# A minibinder against the bacterial ATP synthase delta subunit

The binder covered a helical surface of bacterial ATP synthase subunit delta, where a patch of leucine, isoleucine and aromatic side chains is bordered by charged and polar residues.

Target sequence: MNRVAKRYTKAIFQLAQENNILEQIEKDFLLLSDLQRQSDELGQYLANPLIKDEKKIEALEEMIGQKANPMTKNFLRLLAAKRRLRVLPAILENFRQMMLEYRNIVEGEVVSAVELDESQLAAIKKRLEEMWGKNVKLYPRVQPDILGGFVLRVQDVVIDNSIRLQLNKLREKLTAR

Starting binder, 63 residues: MSPEQQILLLEIRAAFVADDDAEAREVLRRAQRVFVNGSEEDRREFKRQLERILERRRRRRRQ

In silico complex, binder last:
Amino acid sequence: MNRVAKRYTKAIFQLAQENNILEQIEKDFLLLSDLQRQSDELGQYLANPLIKDEKKIEALEEMIGQKANPMTKNFLRLLAAKRRLRVLPAILENFRQMMLEYRNIVEGEVVSAVELDESQLAAIKKRLEEMWGKNVKLYPRVQPDILGGFVLRVQDVVIDNSIRLQLNKLREKLTAR
Amino acid sequence: MSPEQQILLLEIRAAFVADDDAEAREVLRRAQRVFVNGSEEDRREFKRQLERILERRRRRRRQ
């Protein structure tokens, strides 16, 4: 399944890169990606075999608007001609990942007991960027039951400096023989 | 470049990414008809972009 999505994603990424329009294609794709994140309706619509591809293309082109880059529109028409519109959601996610790699960006989650301010987030971001030599984009989330500190999840790495973990470690030591 | 030409470039590149020689040959055969159509500027741009795709493929195969 994802091999089909990956080949089309690489095709448009490479051609857009050679023509210096990656940012324009990304902008067009983000309009569709935002709709996809809000509900399953776009994916279900595109997968519905009772809807003609011409109708699907008309809807997609309306969603990205008249200012969309012609390459975006032509790419959607290629997918329609190949009867591959149902894999567009996977293509959108693969393209997002390729743009992150292209920009040397690593995404991470910062979980804290109380909302971190902009200065605290910037400090964490700067520290990670110094450690990894990459740009870091952090997504904050508040989870009061960690009691204090933070949990940092970046790719496969978890750094847990929460008060909850420290108390659990102490509790384990007190109950061990 | 005309829409048909750009769709073909995307299709050719997708075929090359998949490393499917039969598909690539079929798409290139269809591209010959499109190659002779359109304005001179459209044909020149299509040829230039197609040559980039072919050069990238030759480099990968030498490695």
């Amino acid at each position: 399944m994802n091999r089909v999505a990956k080949r089309y994603t690489k095709a448009i990424f490479q051609l857009a890169q050679e023509n210096n329009i990656l940012e324009q294609i990304e902008k067009d794709f983000l309009l569709l990606s935002d709709l996809q994140r809000q509900s399953d309706e776009l994916g279900q619509y595109l997968a519905n075999p009772l809807i003609k591809d011409e109708k699907k293309i008309e809807a997609l082109e309306e969603m990205i608007g008249q200012k969309a880059n012609p390459m975006t529109k032509n790419f959607l028409r290629l997918l329609a001609a190949k009867r591959r519109l149902r894999v567009l959601p996977a293509i959108l996610e693969n393209f997002r990942q390729m743009m992150l790699e292209y920009r040397n960006i690593v995404e991470g989650e910062v979980v804290s007991a109380v909302e971190l301010d902009e200065s605290q987030l910037a400090a964490i971001k700067k520290r990670l960027e110094e450690m990894w030599g990459k740009n870091v984009k952090l997504y904050p989330r508040v989870q009061p039951d960690i009691l204090g500190g933070f949990v940092l999840r970046v790719q496969d790495v978890v750094i847990d400096n929460s008060i909850r973990l420290q108390l659990n470690k102490l509790r384990e030591k007190l109950t061990a023989r | 470049m005309s829409p048909e030409q750009q769709i073909l470039l995307l299709e050719i590149r997708a075929a090359f990414v998949a490393d499917d020689d039969a598909e690539a040959r079929e798409v290139l055969r269809r591209a010959q008809r499109v190659f002779v159509n359109g304005s001179e500027e459209d044909r020149r741009e299509f040829k230039r972009q197609l040559e980039r795709i072919l050069e990238r493929r030759r480099r990968r195969r030498r490695q």

All structures here were predicted, and every effect on binding was judged by computation from the modelled interface, not measured.

In the starting design, the binder's first helix laid I7, L10 and A14 along the patch formed by target Y8, I12, L15, F75 and L78. Around it, binder E11, R13 and E23 formed salt bridges with target K82, E18 and R7, respectively. Each round was built on, and compared with, the best design so far, called the working design.

## Round 1: I7T, R13Y

With I7T and R13Y in its first helix, the binder was predicted to bind far more weakly. I7 had rested against target N74 and L78, while R13 had lain along target A11, Q14 and L15, hydrogen bonding to Q14 and pairing with E18. The variant could not be placed reliably on the target. Threonine offers less nonpolar surface and tyrosine has no positive charge, so either change could have contributed. Neither was kept.

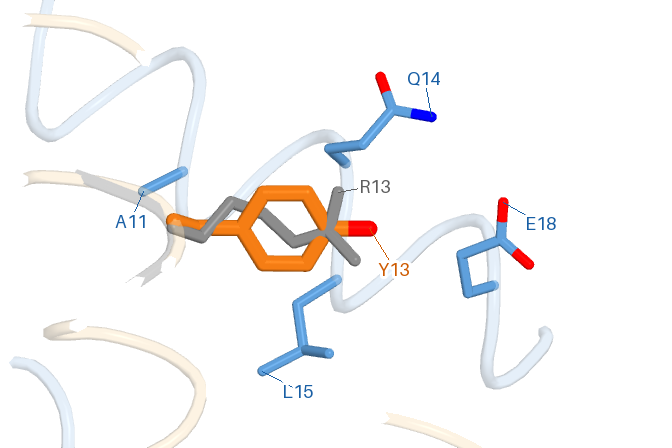
R13Y beside target A11, Q14, L15 and E18, with the old side chain in gray, the new one in orange and target residues in blue. Each close-up shows one of several predicted models, with close polar atoms joined by dashes; some don't hold up in repeat predictions, and the text doesn't count them.

## Round 2: P3V, I7M

The calculation disfavored P3V and I7M, both early in the first helix. V3 only grazed the target, as the proline had. M7 kept the isoleucine's contacts with target N74 and L78 and added R77, and binder L10 gained target M71. However, binder Q6 lost its hydrogen bond to the M71 backbone, and binder R13 lost both its packing and its hydrogen bond with target Q14. The helix may have shifted, gaining packing at the expense of polar contacts. The starting design stayed in place.

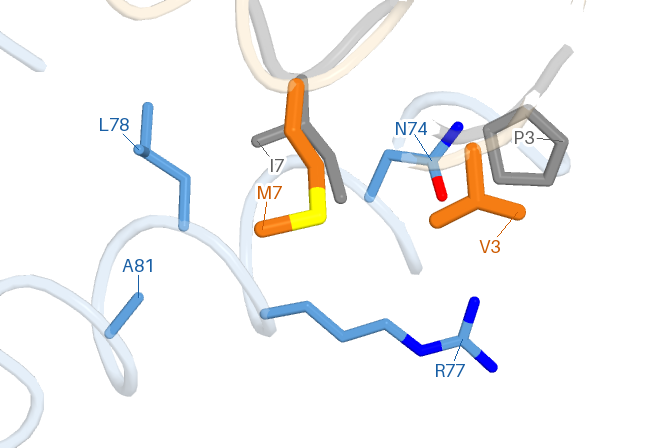
I7M and P3V with target N74, R77, L78 and A81.

## Round 3: V27T, E40P, R57D, R62A

A variant combining V27T in the second helix with E40P, R57D and R62A in the third was predicted to bind more tightly. None of these positions held a lasting contact with the target before or after, so contacts did not explain the gain. Removing arginines may have eased repulsion in the binder's very basic tail, but no change was tested alone. All four entered the working design.

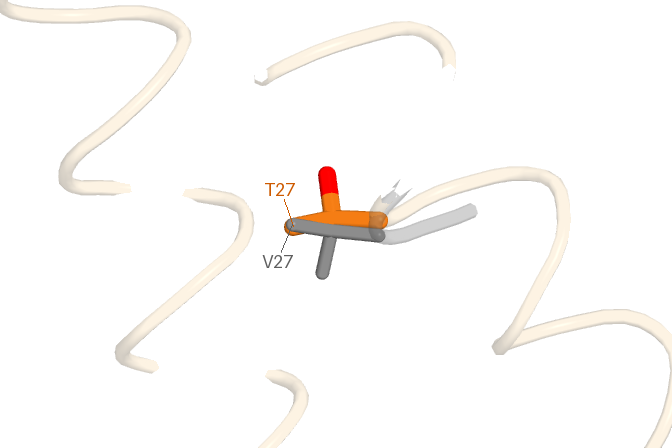
V27T, with no target residue near enough to be drawn.

## Round 4: I7M, A15P

Pairing I7M with A15P in the first helix was strongly disfavored by the calculation. I7 had touched target N74 and L78, and A15 had only brushed target R7; the variant had no dependable binding position. Because methionine had still allowed a defined complex in round 2, proline was the likelier cause of this larger loss. It lacks the backbone NH needed for hydrogen bonding in mid-helix. The pair was dropped.

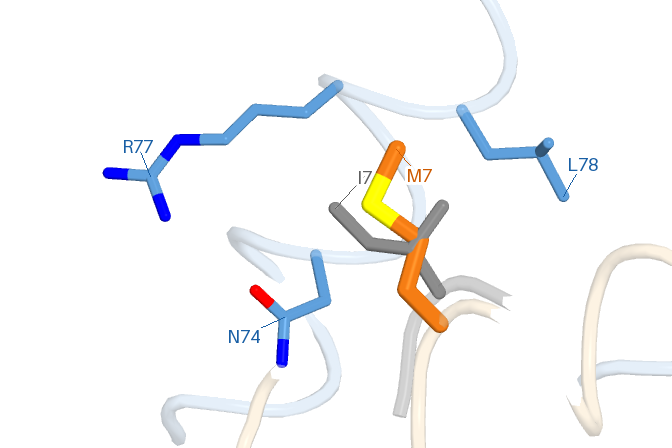
I7M next to target N74, R77 and L78.

## Round 5: I7L, L10P

The first-helix changes I7L and L10P gave a design predicted to bind much more weakly. In the working design, L10 nestled among target I12, L15, M71 and F75, with I7 a turn away on N74 and L78. No convincing complex emerged after the changes. Proline probably both removed the leucine's packing and distorted the helix, although the effect of I7L was not separated out. Both were discarded.

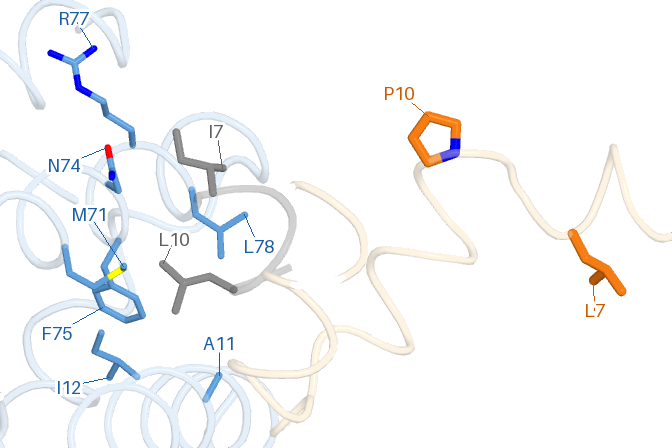
L10P and I7L laid onto the earlier design's pose, near target I12, M71, N74, F75 and L78.

## Round 6: E11K, R13L

The calculation heavily disfavored E11K with R13L. These first-helix residues had each met an opposite charge, E11 at target K82 and R13 at target E18, and both had also packed against the surface. The variant's placement was too uncertain to read new contacts. Lysine would be expected to repel K82, and leucine can make neither the salt bridge nor the hydrogen bond to target Q14. The working design was retained.

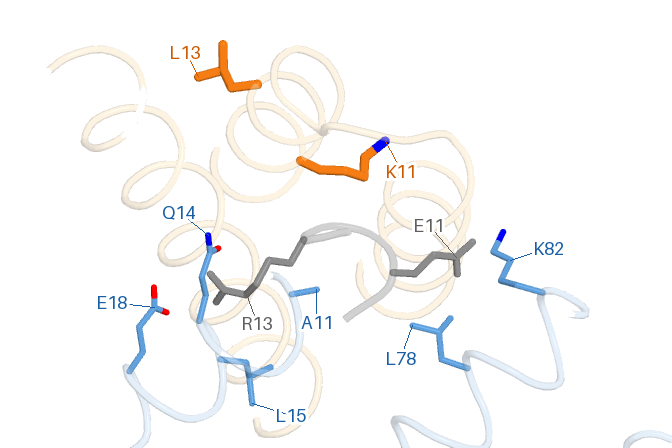
R13L and E11K overlaid on the earlier pose, with target Q14, L15, E18, L78 and K82.

## Round 7: A14G, A18V

Far weaker binding was predicted for A14G and A18V, further along the first helix. A14 had sat against target Y8 and made a backbone hydrogen bond to target R7, which A18 also touched. The variant found no well-defined position. Glycine removes the methyl group that met Y8 and tends to loosen helices, while branched valine suits a helix less well than alanine. Either could have mattered, and neither was carried forward.

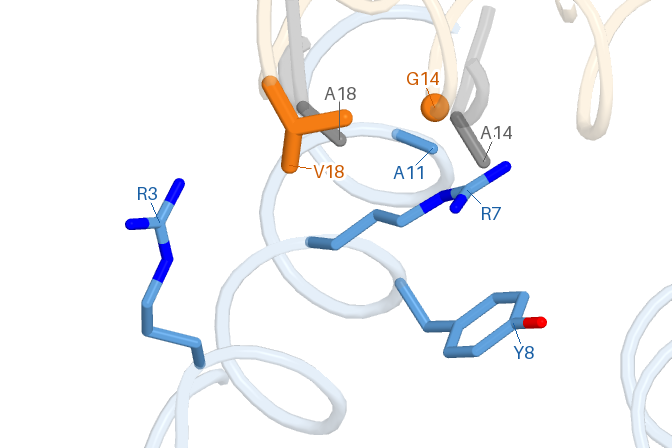
A14G and A18V with target R3, R7, Y8 and A11.

## Round 8: Q5M, E26R

Q5M in the first helix and E26R in the second were together favored by the calculation. Neither position engaged the target consistently with its old or new side chain. Elsewhere, binder E23 switched its salt bridge from target R7 to K82. Reversing the charge about a turn from E23 might have redirected it, but the contacts did not establish the cause of the gain. Both changes joined the working design.

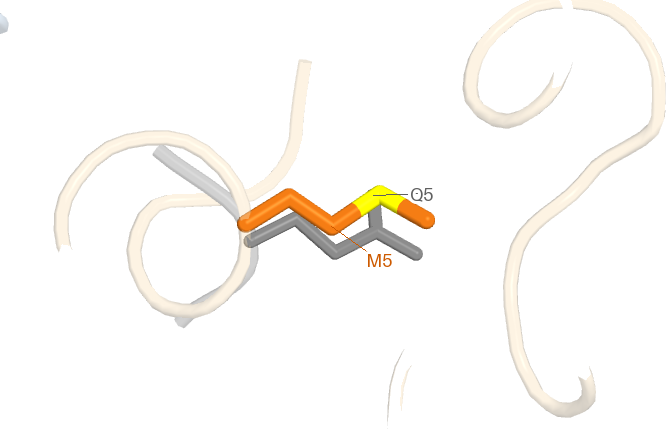
Q5M, with no target residue within drawing range.

## Round 9: E11D, A14K, A18R, D20E

The binder was predicted to bind far more weakly with E11D, A14K and A18R in the first helix and D20E in the following loop. E11 and D20 had formed salt bridges with target K82 and R7, and the alanines had fitted against target Y8 and R7. No trustworthy arrangement was found for the variant. Long, positive side chains plausibly crowded the alanine sites and repelled R7, while the acidic swaps altered the reach of each carboxylate. The set was left behind.

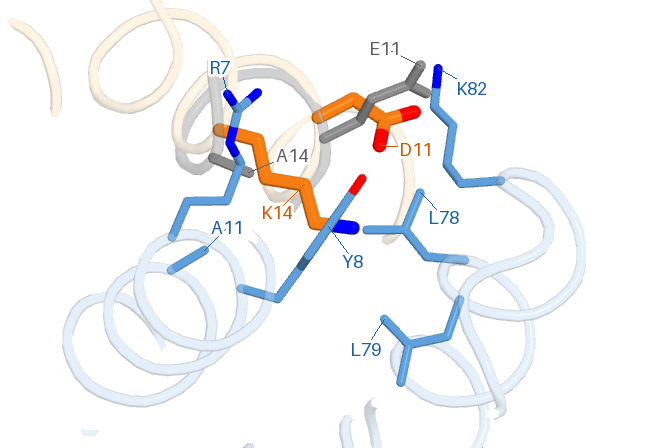
E11D and A14K superimposed on the earlier pose, near target R7, Y8, L78 and K82.

## Round 10: M1L, N37A

Predicted binding was essentially unchanged by M1L at the binder's N terminus and N37A in its second helix. This was consistent with their locations, since neither made a persistent target contact in either form. The working design kept M1 and N37.

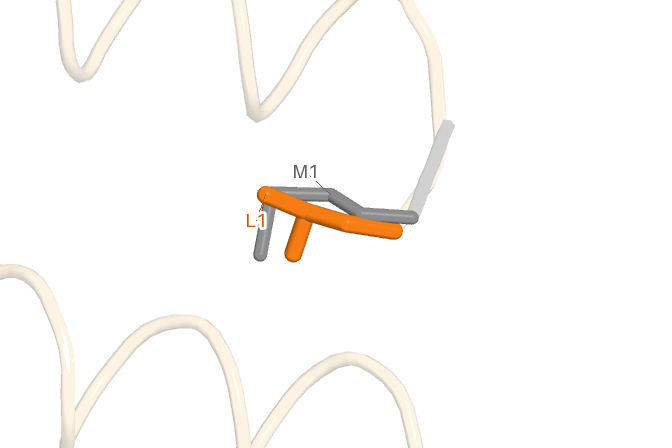
M1L, with no target residue close enough to show.

## Round 11: Q6I, L10F, R13M, V17P

Changing the first helix by Q6I, L10F, R13M and V17P was sharply disfavored in the calculation. Q6 had hydrogen bonded to target N74 and the M71 backbone, and R13 had engaged target Q14 and E18. L10 had occupied the hydrophobic patch, and V17 had leaned on target R7 and K10. The variant lacked a reliable bound position. Lost polar groups, a bulky ring and a helical proline were all possible causes, and none of the changes was adopted.

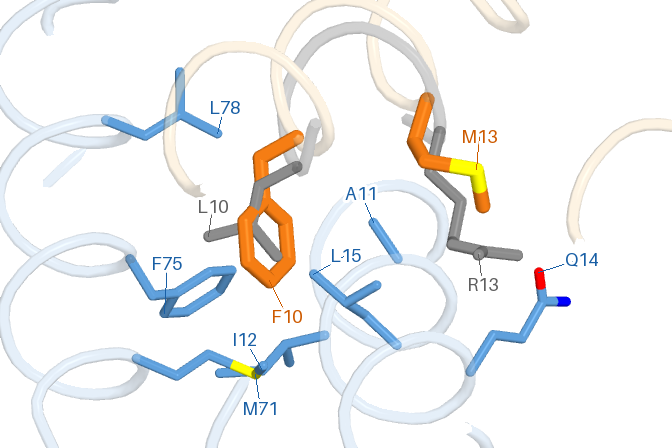
L10F and R13M laid onto the earlier pose, with target A11, I12, Q14, L15 and F75.

## Round 12: E23K, R48H

With E23K in the second helix and R48H in the third, the design was predicted to bind much more weakly. E23 had paired with target K82, whereas K23 made no lasting contact. Position 48 had no regular partner on the target as either residue. This pointed to the charge reversal near target K82 and R7, though an indirect effect of R48H was not excluded. The working design stood.

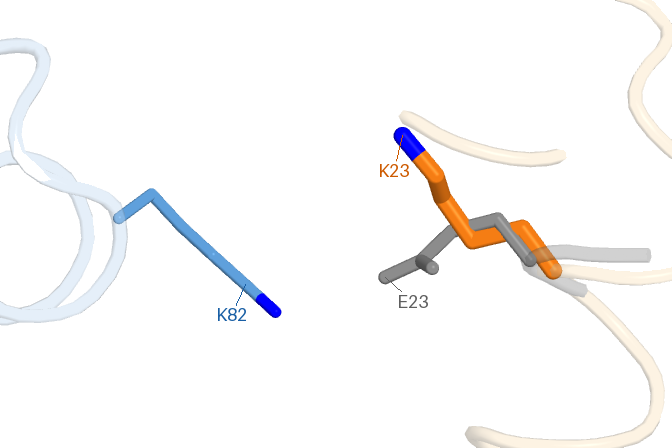
E23K and target K82.

## Round 13: I7A, L10A

The calculation strongly disfavored the double change I7A and L10A. I7 had covered target N74 and L78, and L10 had covered I12, L15 and F75. With both shortened, the binder could no longer be positioned with confidence. Since alanine suits helices well, lost hydrophobic packing was a more likely explanation than a broken helix. The larger side chains were retained.

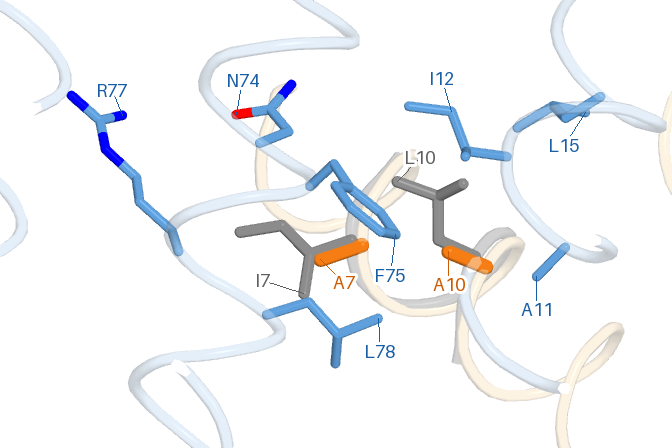
L10A and I7A overlaid on the earlier pose, facing target I12, L15, N74, F75 and L78.

## Round 14: F16L, V34A

Tighter binding was predicted for F16L in the first helix together with V34A in the second. Neither site touched the target steadily before or after, but binder I53, in the third helix, now packed against target L15. The smaller side chains may have let the binder's helices settle differently, although their separate roles were unknown. Both were taken into the working design.

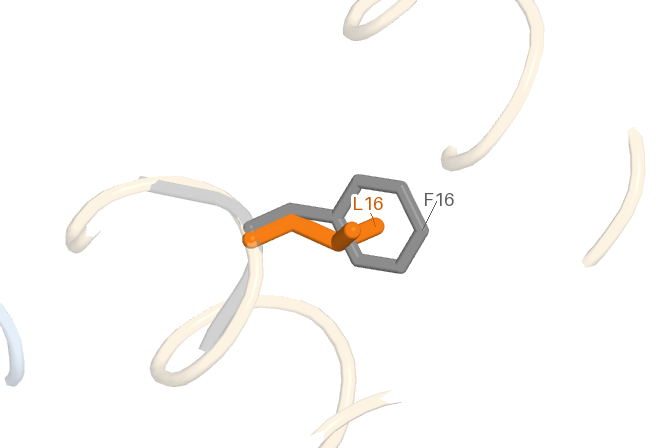
F16L, with no target residue near enough to appear.

## Round 15: A18V, R48Q

A18V in the first helix and R48Q in the third were disfavored by the calculation. V18 still touched target R7, while Q48 gave up the arginine's glancing contact with target N19. Target R7 lost its packing with binder V17 and met binder A14 instead. Binder R52 moved its hydrogen bond from the target E18 backbone to N19, binder Q49 gained packing on N19, and binder R30 no longer sat near the like charge of target K82. These mixed shifts did not clearly explain the loss. Neither change was kept.

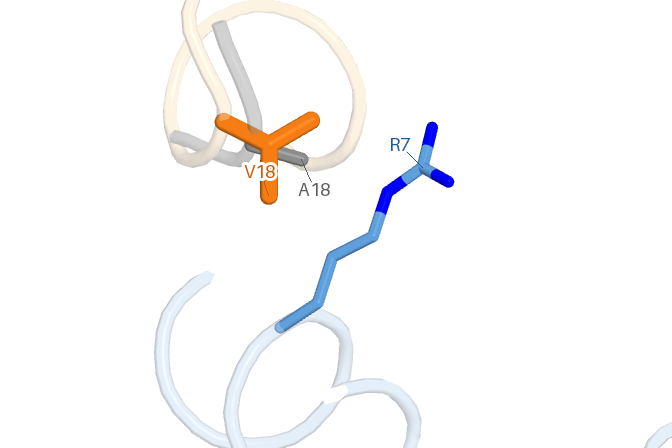
A18V beside target R7.

## Round 16: L10F, A15V

A design carrying L10F and A15V in the first helix was predicted to bind far more weakly. L10 had fitted among target I12, L15 and F75, while A15 had no sustained contact. As in round 11, phenylalanine at position 10 came with an ill-defined complex. The ring may have been too large for the site, but valine could also have disturbed the binder's fold. The pair was set aside.

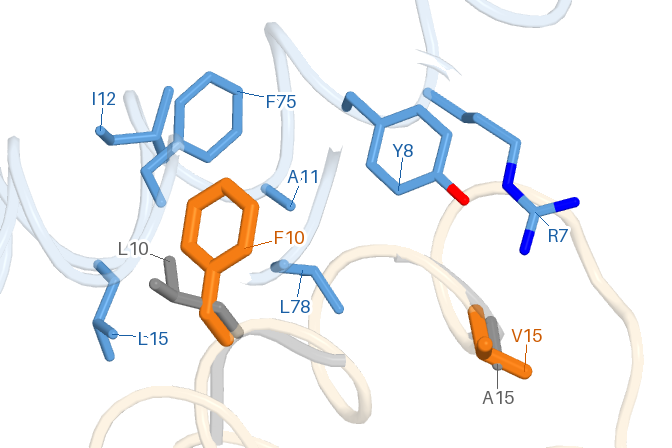
L10F and A15V superimposed on the earlier pose, with target R7, Y8, I12, L15 and F75.

## The best design

The working design from round 14 was the best overall and was predicted to bind far more tightly than the start, with a confidently modelled interface. It carried Q5M, F16L, E26R, V27T, V34A, E40P, R57D and R62A.

Final sequence: MSPEMQILLLEIRAALVADDDAEARRTLRRAQRAFVNGSPEDRREFKRQLERILERDRRRRAQ

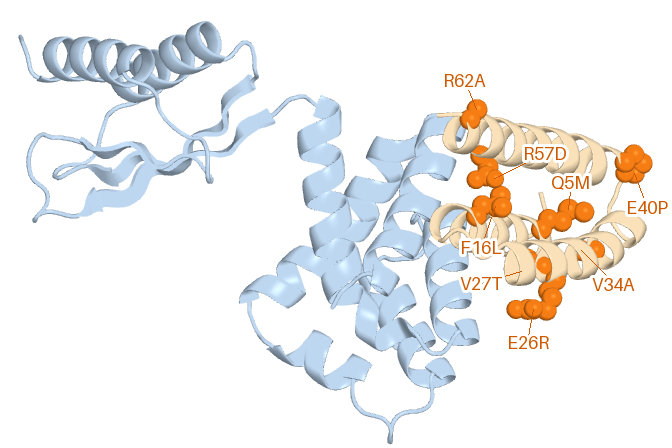
The final complex, with the target in pale blue, the binder in pale orange and side chains that differ from the start as orange spheres.

## What this target wants from a binder

The predictions favored keeping the first helix's binding face intact. That meant aliphatic side chains at binder 7 and 10, with isoleucine on target N74 and L78 and leucine among I12, L15 and F75. It also meant small alanines at binder 14 and 18 against target Y8 and R7, with V17 alongside on R7 and K10.

Around this center, they favored complementary polar groups: binder Q6 hydrogen bonding to target M71 and N74, acidic E11 and E23 facing target K82, and basic R13 meeting target Q14 and E18. In the final model, binder Q49, R52, I53 and R56 extended the interface over the target's Q14 to N19 stretch.

Disfavored variants included those with proline within the first helix, a much smaller or larger residue at position 10, bulkier residues at 14 or 18, or reversed charges facing target K82. Because changes always came in groups, these individual lessons remained inferences. Every predicted gain came from positions without steady target contact, so the calculations favored preserving the contact residues and adjusting the scaffold around them.